Q: What is the target?

A: It is an LSM domain-containing protein from Ruminococcus.

Q: Here is the target sequence: MVMKDFAPYFDFETKVKITTADAQSFIGVITGFEDELDTESKKDELELDVGDRYVMIEMPDIVSVEKV

And here is the starting antibody Fv: VH: QVQLPESGPRLVKPSETLSLTCSVSGESISNPYYRWTWIRQHPGKGLEWIGNIRISGKTKYSPSLKTRLTISIDTSKNQFYLRLNSATAADTAVYYCARVFSGFEDETEFLQYIDVWGQGTTVTVSS VL: DIVMTQSPLSLPVTPGEPASISCRSSQSLLRSDGSSDLDWYLQKPGQSPQLLIYLASNRFSGVPDRFSGSGSGTYFTLKISRVEAEDVGVYYCMQNRKTPYTFGQGTKVEIK

Backbone model:
């Protein structure tokens, strides 16, 4: 998925389920984005607050986002 | 309205640590749409971006300063901070804190711009 | 680092006349949507900088319509259709495409 696909969910309130191509899933609130020019992965990344930590997820690995 | 007063010592000796505080007033520093930013302006020179911090604690630093630089945030005080170790005369500047909006406009690409600047504080590094 | 180069560095103007400032980047500032990560700031005498233009051509809220930005990729222009006395100060372009974010050297606009 690409950065603009997450725009509807970037409100600091909406909890989402992020599913990756390796069948992992993450539940939390989107708190930010990093552009591929500024990441060590050289890919766009999504920041998710999963309650006890922040998780960085490479956007090309994301296959779905849905409201929880 | 939002204001970003800077504070800290105006005179720093060479090799010592330059430490500044930005006090955010008129809003919560916990707003995830913003990147809390330090920028400096050297005498007779232009503006230099130093780095920023987000509410998550994630930082970005100018590579030229990275080894000496720490930016931190304290949400309970509504403040963020600049520490620059091993100060030299080249660090003499007016230091600004700034608020960078970071988000989507009309559900398009992610964008950033500086929408609020502090008044600036002059720091001199001299023996 | 992306180097930002402004021209001219000094621009004396007569009130009521147009002014134009150019900014070049050493690398493309294009985003995937075709916009460019280029902002313009004005620092009036004794003041902090203030945002004029973002994404090369969008006027920030409260900025008079005599200010306009144009350009794409590596070459950008700020125009003031009719300079007023309150427009004096130093104008900076800034790229926010890639860290470290960098500014042009500044263009000092002053009344003749």
């Amino acid at each position: 998925m690409v950065m603009k696909d997450f725009a509807p969910y970037f409100d600091f309130e909406t909890k989402v389920k992020i599913t990756t191509a390796d069948a992992q899933s993450f539940i939390g609130v989107i708190t930010g984005f990093e552009d591929e020019l500024d990441t060590e992965s050289k890919k766009d990344e999504l920041e998710l607050d999963v309650g006890d930590r922040y998780v960085m997820i490479e956007m090309p690995d994301i296959v779905s986002v849905e409201k929880v | 309205q939002v204001q970003l007063p800077e504070s800290g010592p105006r005179l720093v000796k060479p090799s010592e640590t330059l430490s500044l505080t930005c006090s955010v007033s008129g809003e919560s520093i916990s707003n995830p749409y913003y990147r809390w930013t330090w920028i400096r302006q050297h005498p007779g020179k232009g503006l230099e971006w130093i780095g920023n911090i987000r509410i998550s604690g994630k930082t970005k630093y100018s590579p030229s300063l990275k080894t000496r630089l720490t930016i931190s945030i304290d949400t309970s005080k509504n403040q963020f901070y600049l520490r620059l170790n091993s100060a030299t005369a080249a660090d003499t500047a007016v230091y600004y804190c700034a608020r960078v909006f970071s988000g989507f406009e009309d559900e398009t690409e992610f964008l950033q711009y500086i929408d609020v600047w502090g008044q600036g504080t002059t720091v001199t590094v001299s023996s | 680092d992306i180097v930002m180069t402004q021209s001219p560095l000094s621009l004396p103007v007569t009130p009521g006349e147009p002014a134009s400032i150019s900014c070049r980047s050493s690398q493309s500032l294009l985003r995937s949507d075709g916009s460019s990560d280029l902002d313009w700031y004005l620092q009036k005498p004794g003041q902090s900088p203030q945002l004029l233009i973002y994404l090369a051509s969008n006027r920030f809220s409260g900025v008079p319509d005599r200010f306009s930005g144009s350009g794409s990729g590596t070459y950008f222009t700020l125009k003031i259709s009719r300079v007023e006395a309150e427009d004096v100060g130093v104008y900076y372009c800034m790229q926010n495409r890639k860290t470290p974010y960098t500014f042009g050297q500044g263009t000092k606009v002053e009344i003749k």

What site does it cover?

A: The site combines a hydrophobic patch, including Met3, Ala7, Phe10, Phe12 and Phe33, with the acidic Asp11, Glu34, Asp35, Glu36, Asp38 and Glu47. Target residues have no prefix, while H: and L: mark the antibody's heavy and light chains, each numbered sequentially. All structures and outcomes here are computed, not measured.

Q: Should H:Ser102Gly with H:Phe110Gly be considered a gain-of-binding variant?

A: No, it is predicted to lose binding, so the starting design remains the reference, the best so far. In CDR-H3, H:Phe110 rests against Met3 and Phe33, whereas glycine only grazes Phe33. H:102 brushes Phe10 either way. The missing ring is the likelier cause, though the changes come together.

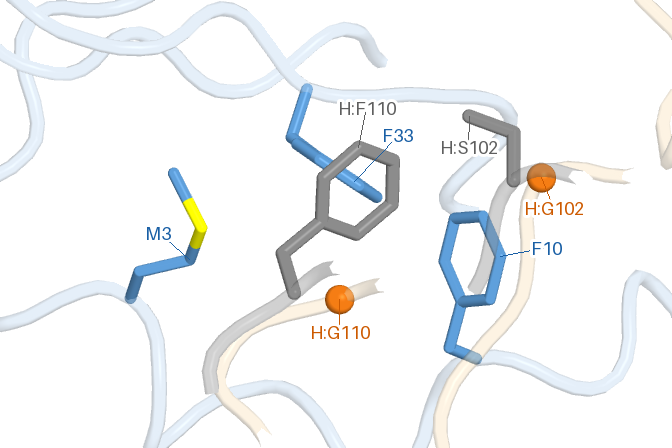
H:Ser102Gly and H:Phe110Gly near Met3, Phe10 and Phe33, with old side chains gray, new ones orange and target residues blue. Dashes in these pictures mark polar contacts in a single prediction; only those that persist from model to model count as bonds in the text.

Q: Does binding rise after H:Ser102Asp with H:Phe104Ile?

A: No, predicted binding falls. H:Phe104 in CDR-H3 lies across Met3, Ala7, Phe10 and Phe33; isoleucine keeps only Ala7 and Phe10, and H:Tyr33 also leaves Phe10. The aspartate skims Phe10, Phe12 and Phe33. Either reduced coverage or a charge beside those rings could be responsible.

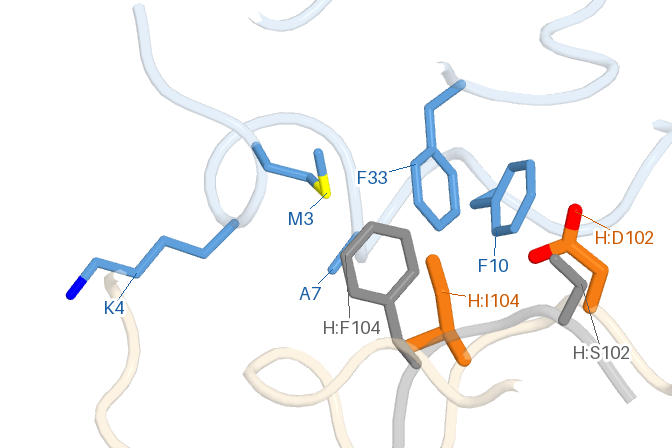
H:Ser102Asp and H:Phe104Ile with Met3, Ala7, Phe10 and Phe33.

Q: What's the binding outcome of H:Glu107Leu?

A: No meaningful shift is predicted. This CDR-H3 glutamate lightly touches Lys4, Ala7 and Pro8, while leucine settles against Ala7. That small hydrophobic contact seems to add little, and the change is not kept.

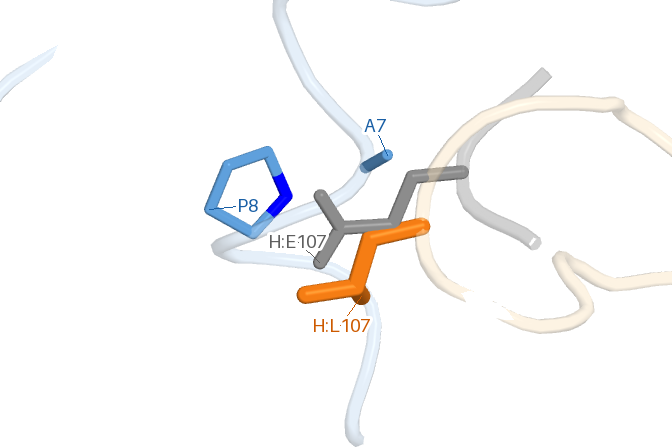
H:Glu107Leu beside Ala7 and Pro8.

Q: Can I order H:Tyr33Phe without worrying about losing binding?

A: Predicted binding holds steady, leaving the reference unchanged. In CDR-H1, the tyrosine lies against Phe10 and Asp11, and phenylalanine against Phe10 and Phe12. The salt bridge from H:Arg35 to Glu34 disappears, but overall the hydroxyl appears dispensable.

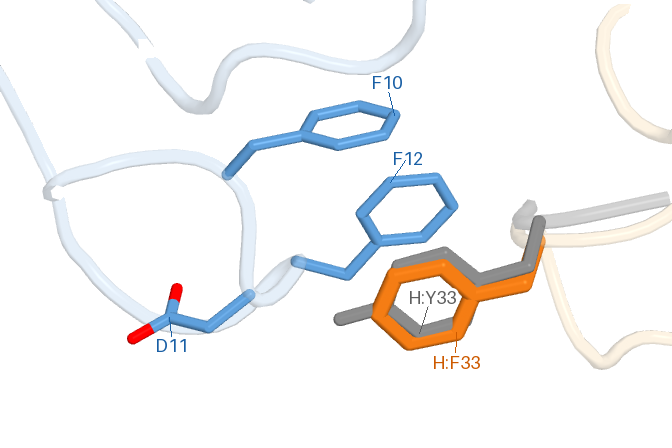
H:Tyr33Phe with Phe10, Asp11 and Phe12.

Q: Is H:Tyr33Arg expected to keep, gain or lose binding?

A: It is expected to gain binding, and becomes the reference. Arginine trades the tyrosine's packing against Phe10 and Asp11 for a hydrogen bond to the Asp11 backbone and contact with Phe12. Elsewhere, L:Arg31 gains a salt bridge to Asp35, while H:Phe104 leaves Phe33. A long, positive side chain plausibly suits an aromatic spot on an acidic surface.

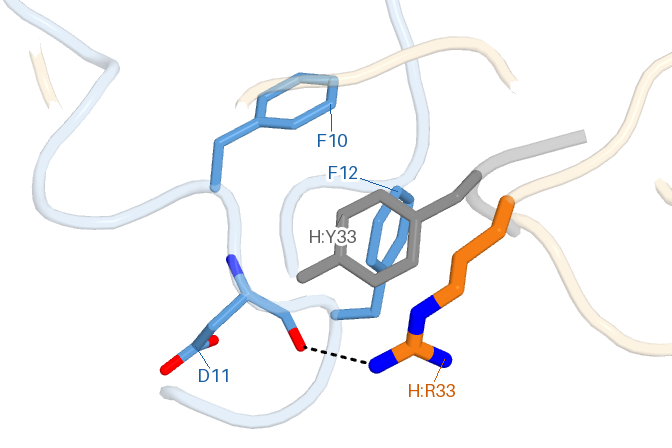
H:Tyr33Arg with Phe10, Asp11 and Phe12.

Q: Does H:Glu107Leu with L:Ser32Asn count as a gain-of-binding variant?

A: No, the predicted effect is neutral, and neither is kept. Leucine adds Ala7 to the Pro8 contact that glutamate makes in this reference. In CDR-L1, asparagine just reaches Glu36, where serine has no lasting contact. Both positions look peripheral.

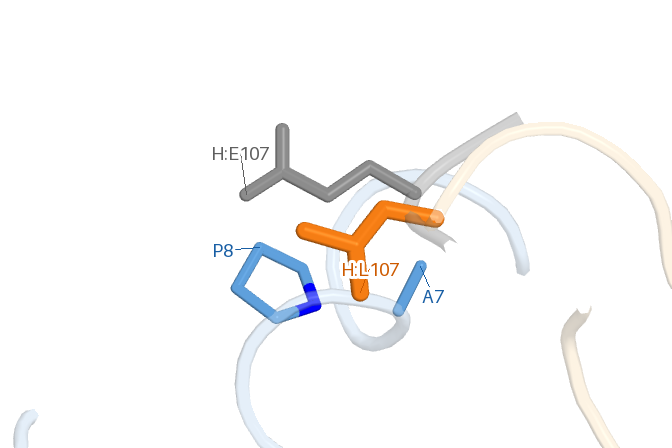
H:Glu107Leu beside Ala7 and Pro8.

Q: Determine whether binding rises after H:Arg33Phe with L:Ser32Asn.

A: No, it falls sharply in the prediction. Phenylalanine lies against Phe10 and Asp11, giving up arginine's backbone hydrogen bond and Phe12 contact. The bridge from L:Arg31 to Asp35 goes too, although H:Phe104 regains Phe33. The asparagine only grazes Glu36, so losing arginine is the more plausible cause.

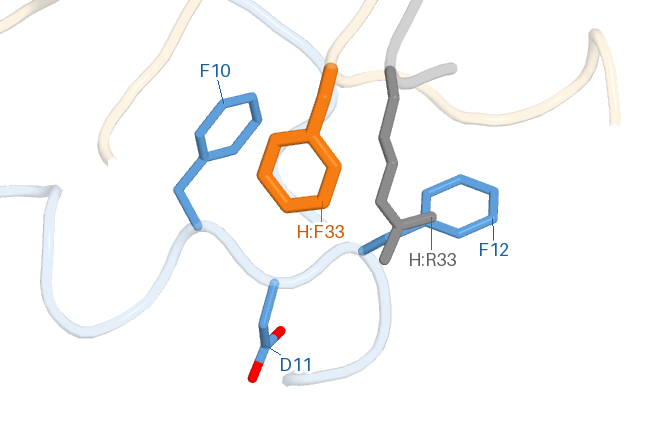
H:Arg33Phe with Phe10, Asp11 and Phe12.

Q: What does L:Asn58Lys do to binding?

A: Computed binding hardly moves, so the reference stays. Neither residue at this CDR-L2 position makes a stable target contact. Extra positive charge apparently offers little without a partner nearby.

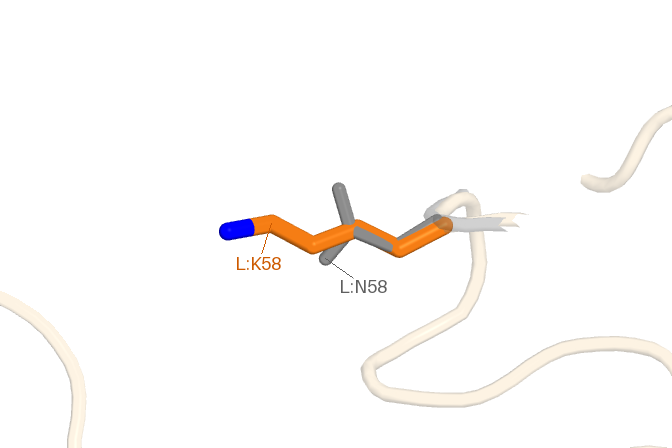
L:Asn58Lys, with no target residue close enough to draw.

Q: Can I order L:Ser32Asn alone without losing binding?

A: Yes, binding is predicted to hold, though the change is not adopted. Neither serine nor asparagine engages the target steadily from this CDR-L1 position. That strengthens the case that H:Arg33Phe drives the large drop when they are paired.

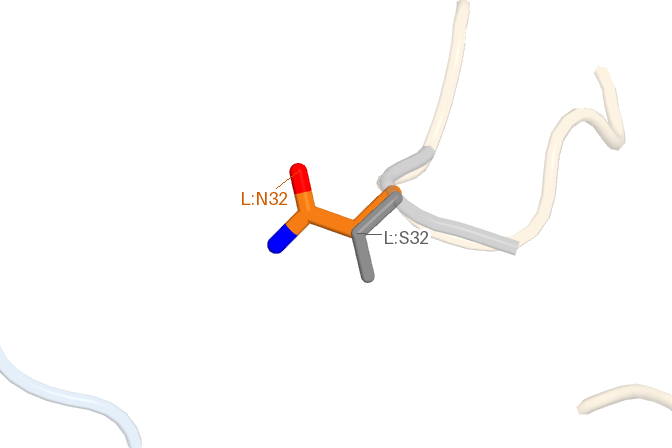
L:Ser32Asn, with no target residue close enough to draw.

Q: Would H:Arg33Phe with H:Phe101Tyr keep, gain or lose binding?

A: It is expected to lose binding. H:Phe33 meets Phe10 and Phe12, and H:Phe104 regains the target's Phe33, but the hydrogen bond to Asp11 is gone. H:101 in CDR-H3 has no persistent contact with either ring in place. Again, a neutral ring seems a poor substitute for arginine.

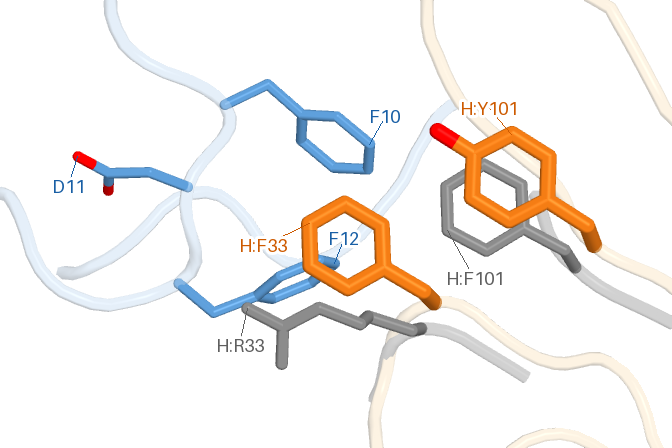
H:Arg33Phe and H:Phe101Tyr with Phe10, Asp11 and Phe12.

Q: Should H:Arg33Met with H:Arg54Trp be considered a gain-of-binding variant?

A: No, the predicted loss is large. Methionine keeps Phe12 but not the bond to Asp11. In CDR-H2, H:Arg54 forms salt bridges with Glu34 and Glu47, whereas tryptophan merely brushes Glu47. The links from H:Ser56 to Glu47 and L:Arg31 to Asp35 also vanish, although H:Lys58 gains a bridge to Glu34. A bulky neutral ring probably suits these acids badly, but this step cannot divide the blame.

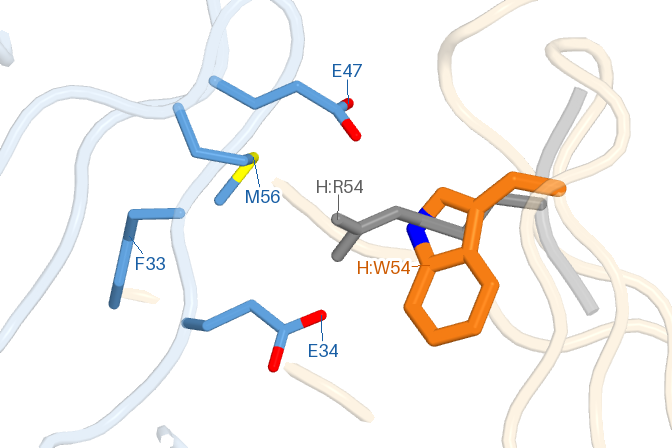
H:Arg54Trp with Phe33, Glu34, Glu47 and Met56.

Q: Does binding rise after H:Ile55Ser?

A: No, modelled binding falls. This CDR-H2 isoleucine only skims Tyr54, and serine makes no lasting contact. Nearby, H:Ser56 loses its hydrogen bond to Glu47 while H:Lys58 pairs with Glu34. The isoleucine may help position the loop, since its own contact explains little.

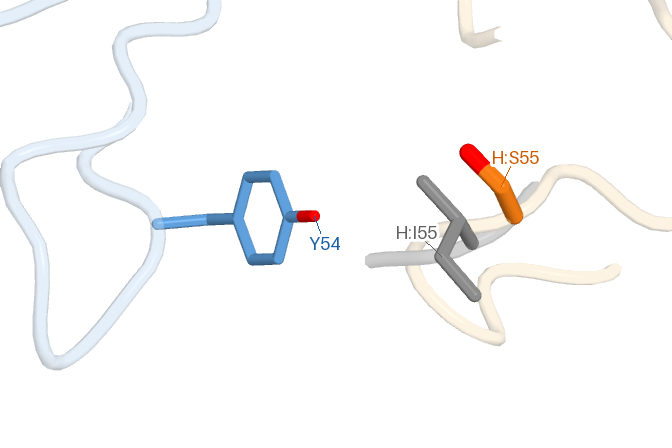
H:Ile55Ser beside Tyr54.

Q: What's the binding outcome of H:Arg33Asn with H:Gly103Tyr?

A: A large predicted reduction. Asparagine retains Phe12 but lacks arginine's charge and its bond to Asp11. In CDR-H3, tyrosine touches Phe10 as faintly as glycine does. Losing the arginine or restricting a flexible loop position could each contribute.

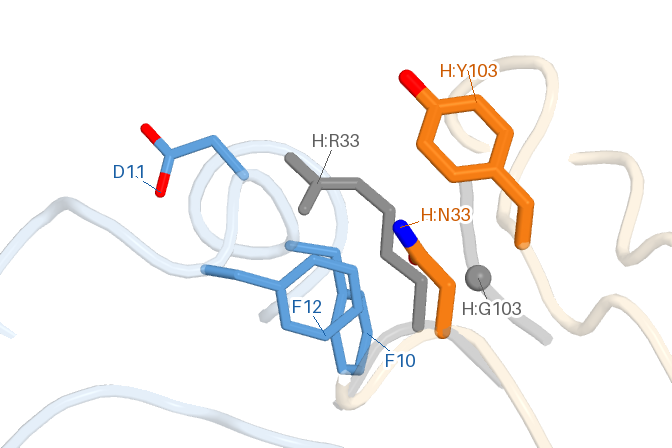
H:Arg33Asn and H:Gly103Tyr with Phe10, Asp11 and Phe12.

Q: Can I order H:Phe110Gly with L:Thr99Arg without risking binding?

A: No, binding is predicted to drop steeply. Glycine gives up the ring's close fit against Met3, Phe10 and Phe33. In CDR-L3, L:Thr99 hydrogen-bonds to Asp38 through backbone and side chain; arginine instead forms a salt bridge and bonds to that residue's backbone. L:Tyr101 gains a bond to Asp38 and H:Phe104 regains Phe33, but H:Arg33 loses its bond to Asp11 and L:Arg31 its bridge to Asp35. Lost hydrophobic packing is a plausible cause, though not isolated.

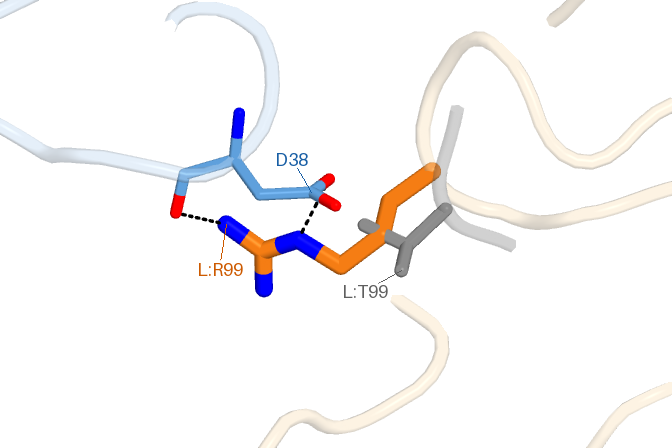
L:Thr99Arg beside Asp38.

Q: Is H:Pro32Tyr with H:Phe104Leu expected to keep, gain or lose binding?

A: It is expected to keep it, and the reference stands. In CDR-H1, tyrosine retains proline's contacts with Phe12 and Thr31 and adds packing and a hydrogen bond with Tyr54. Leucine holds Ala7 and Phe10 but loses Met3. A gain may offset a loss, or both may matter little.

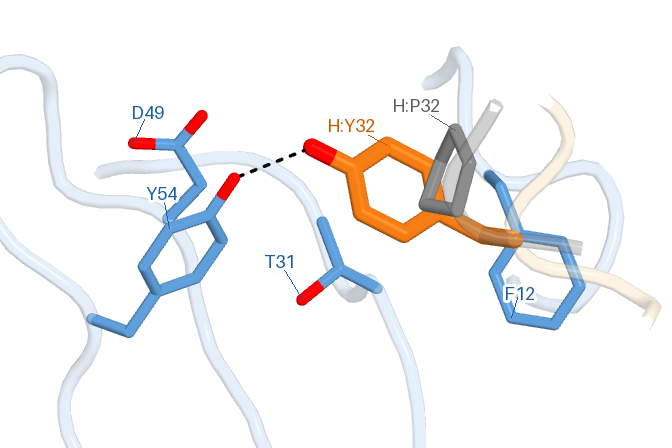
H:Pro32Tyr with Phe12, Thr31, Asp49 and Tyr54.

Q: Is H:Glu105Leu with L:Asp37Ala a gain-of-binding variant?

A: Yes, it gains predicted binding and becomes the reference. Neither position, in CDR-H3 and CDR-L1 respectively, contacts the target steadily before or after. Elsewhere, H:Lys58 bridges to Glu34, L:Arg97 bridges to Glu36 and H:Phe104 regains Phe33, while H:Arg33 loses its bond to Asp11. Removing negative charge may ease repulsion from the acidic target or let the loops resettle, but neither change can be credited alone.

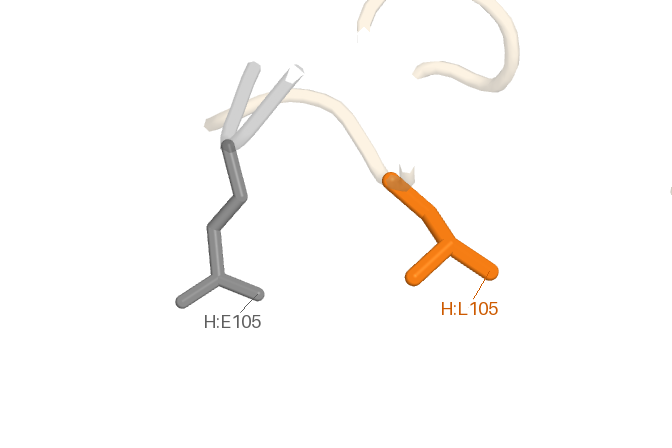
H:Glu105Leu, with the old binder laid onto the new pose and no target residue close enough to draw.

Q: Which design is best overall?

A: The one carrying H:Tyr33Arg, H:Glu105Leu and L:Asp37Ala. It is predicted to bind far better than the start, with a confidently modelled interface.

Its sequence is: VH: QVQLPESGPRLVKPSETLSLTCSVSGESISNPRYRWTWIRQHPGKGLEWIGNIRISGKTKYSPSLKTRLTISIDTSKNQFYLRLNSATAADTAVYYCARVFSGFLDETEFLQYIDVWGQGTTVTVSS VL: DIVMTQSPLSLPVTPGEPASISCRSSQSLLRSDGSSALDWYLQKPGQSPQLLIYLASNRFSGVPDRFSGSGSGTYFTLKISRVEAEDVGVYYCMQNRKTPYTFGQGTKVEIK

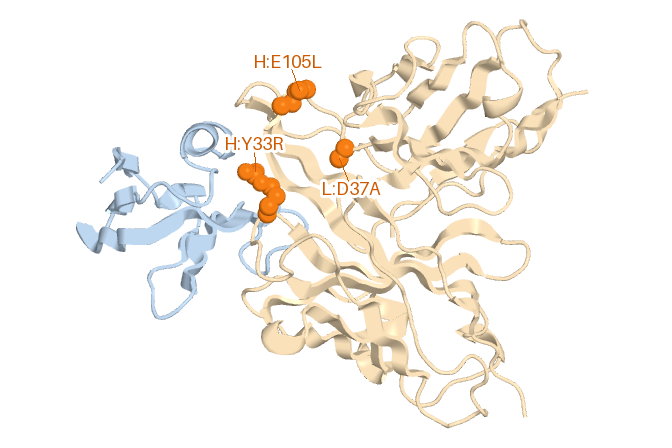
The final complex, with the target pale blue, the binder pale orange and side chains that differ from the start as orange spheres.

Q: What does this target want from a binder?

A: The predictions favor positive side chains facing its acids: H:Arg54 at Glu34 and Glu47, H:Lys58 at Glu34, H:Lys60 at Glu34 and Asp38, L:Arg31 at Asp35, and L:Arg97 at Asp35 and Glu36. L:Thr99 supplies hydrogen bonds to Asp38, while L:Arg97 and L:Lys98 lean on Leu37. At H:33 they favor arginine, perhaps for its charge and reach over Phe12, since the best design does without its hydrogen bond to Asp11.

They also favor large hydrophobic side chains over the patch around Met3 and Phe33, supplied by H:Phe104 and H:Phe110, although leucine at H:104 is tolerated alongside H:Tyr32. H:Ile55 is worth keeping, as is the uncharged pair H:Leu105 and L:Ala37. Charge effects appear to depend on location, since removing the acid at H:107 or adding lysine at L:58 makes little difference. Designs to avoid, on these predictions, are those with serine at H:55 and, judging from paired changes, those with glycine at H:110 or a neutral replacement for H:Arg33 or H:Arg54.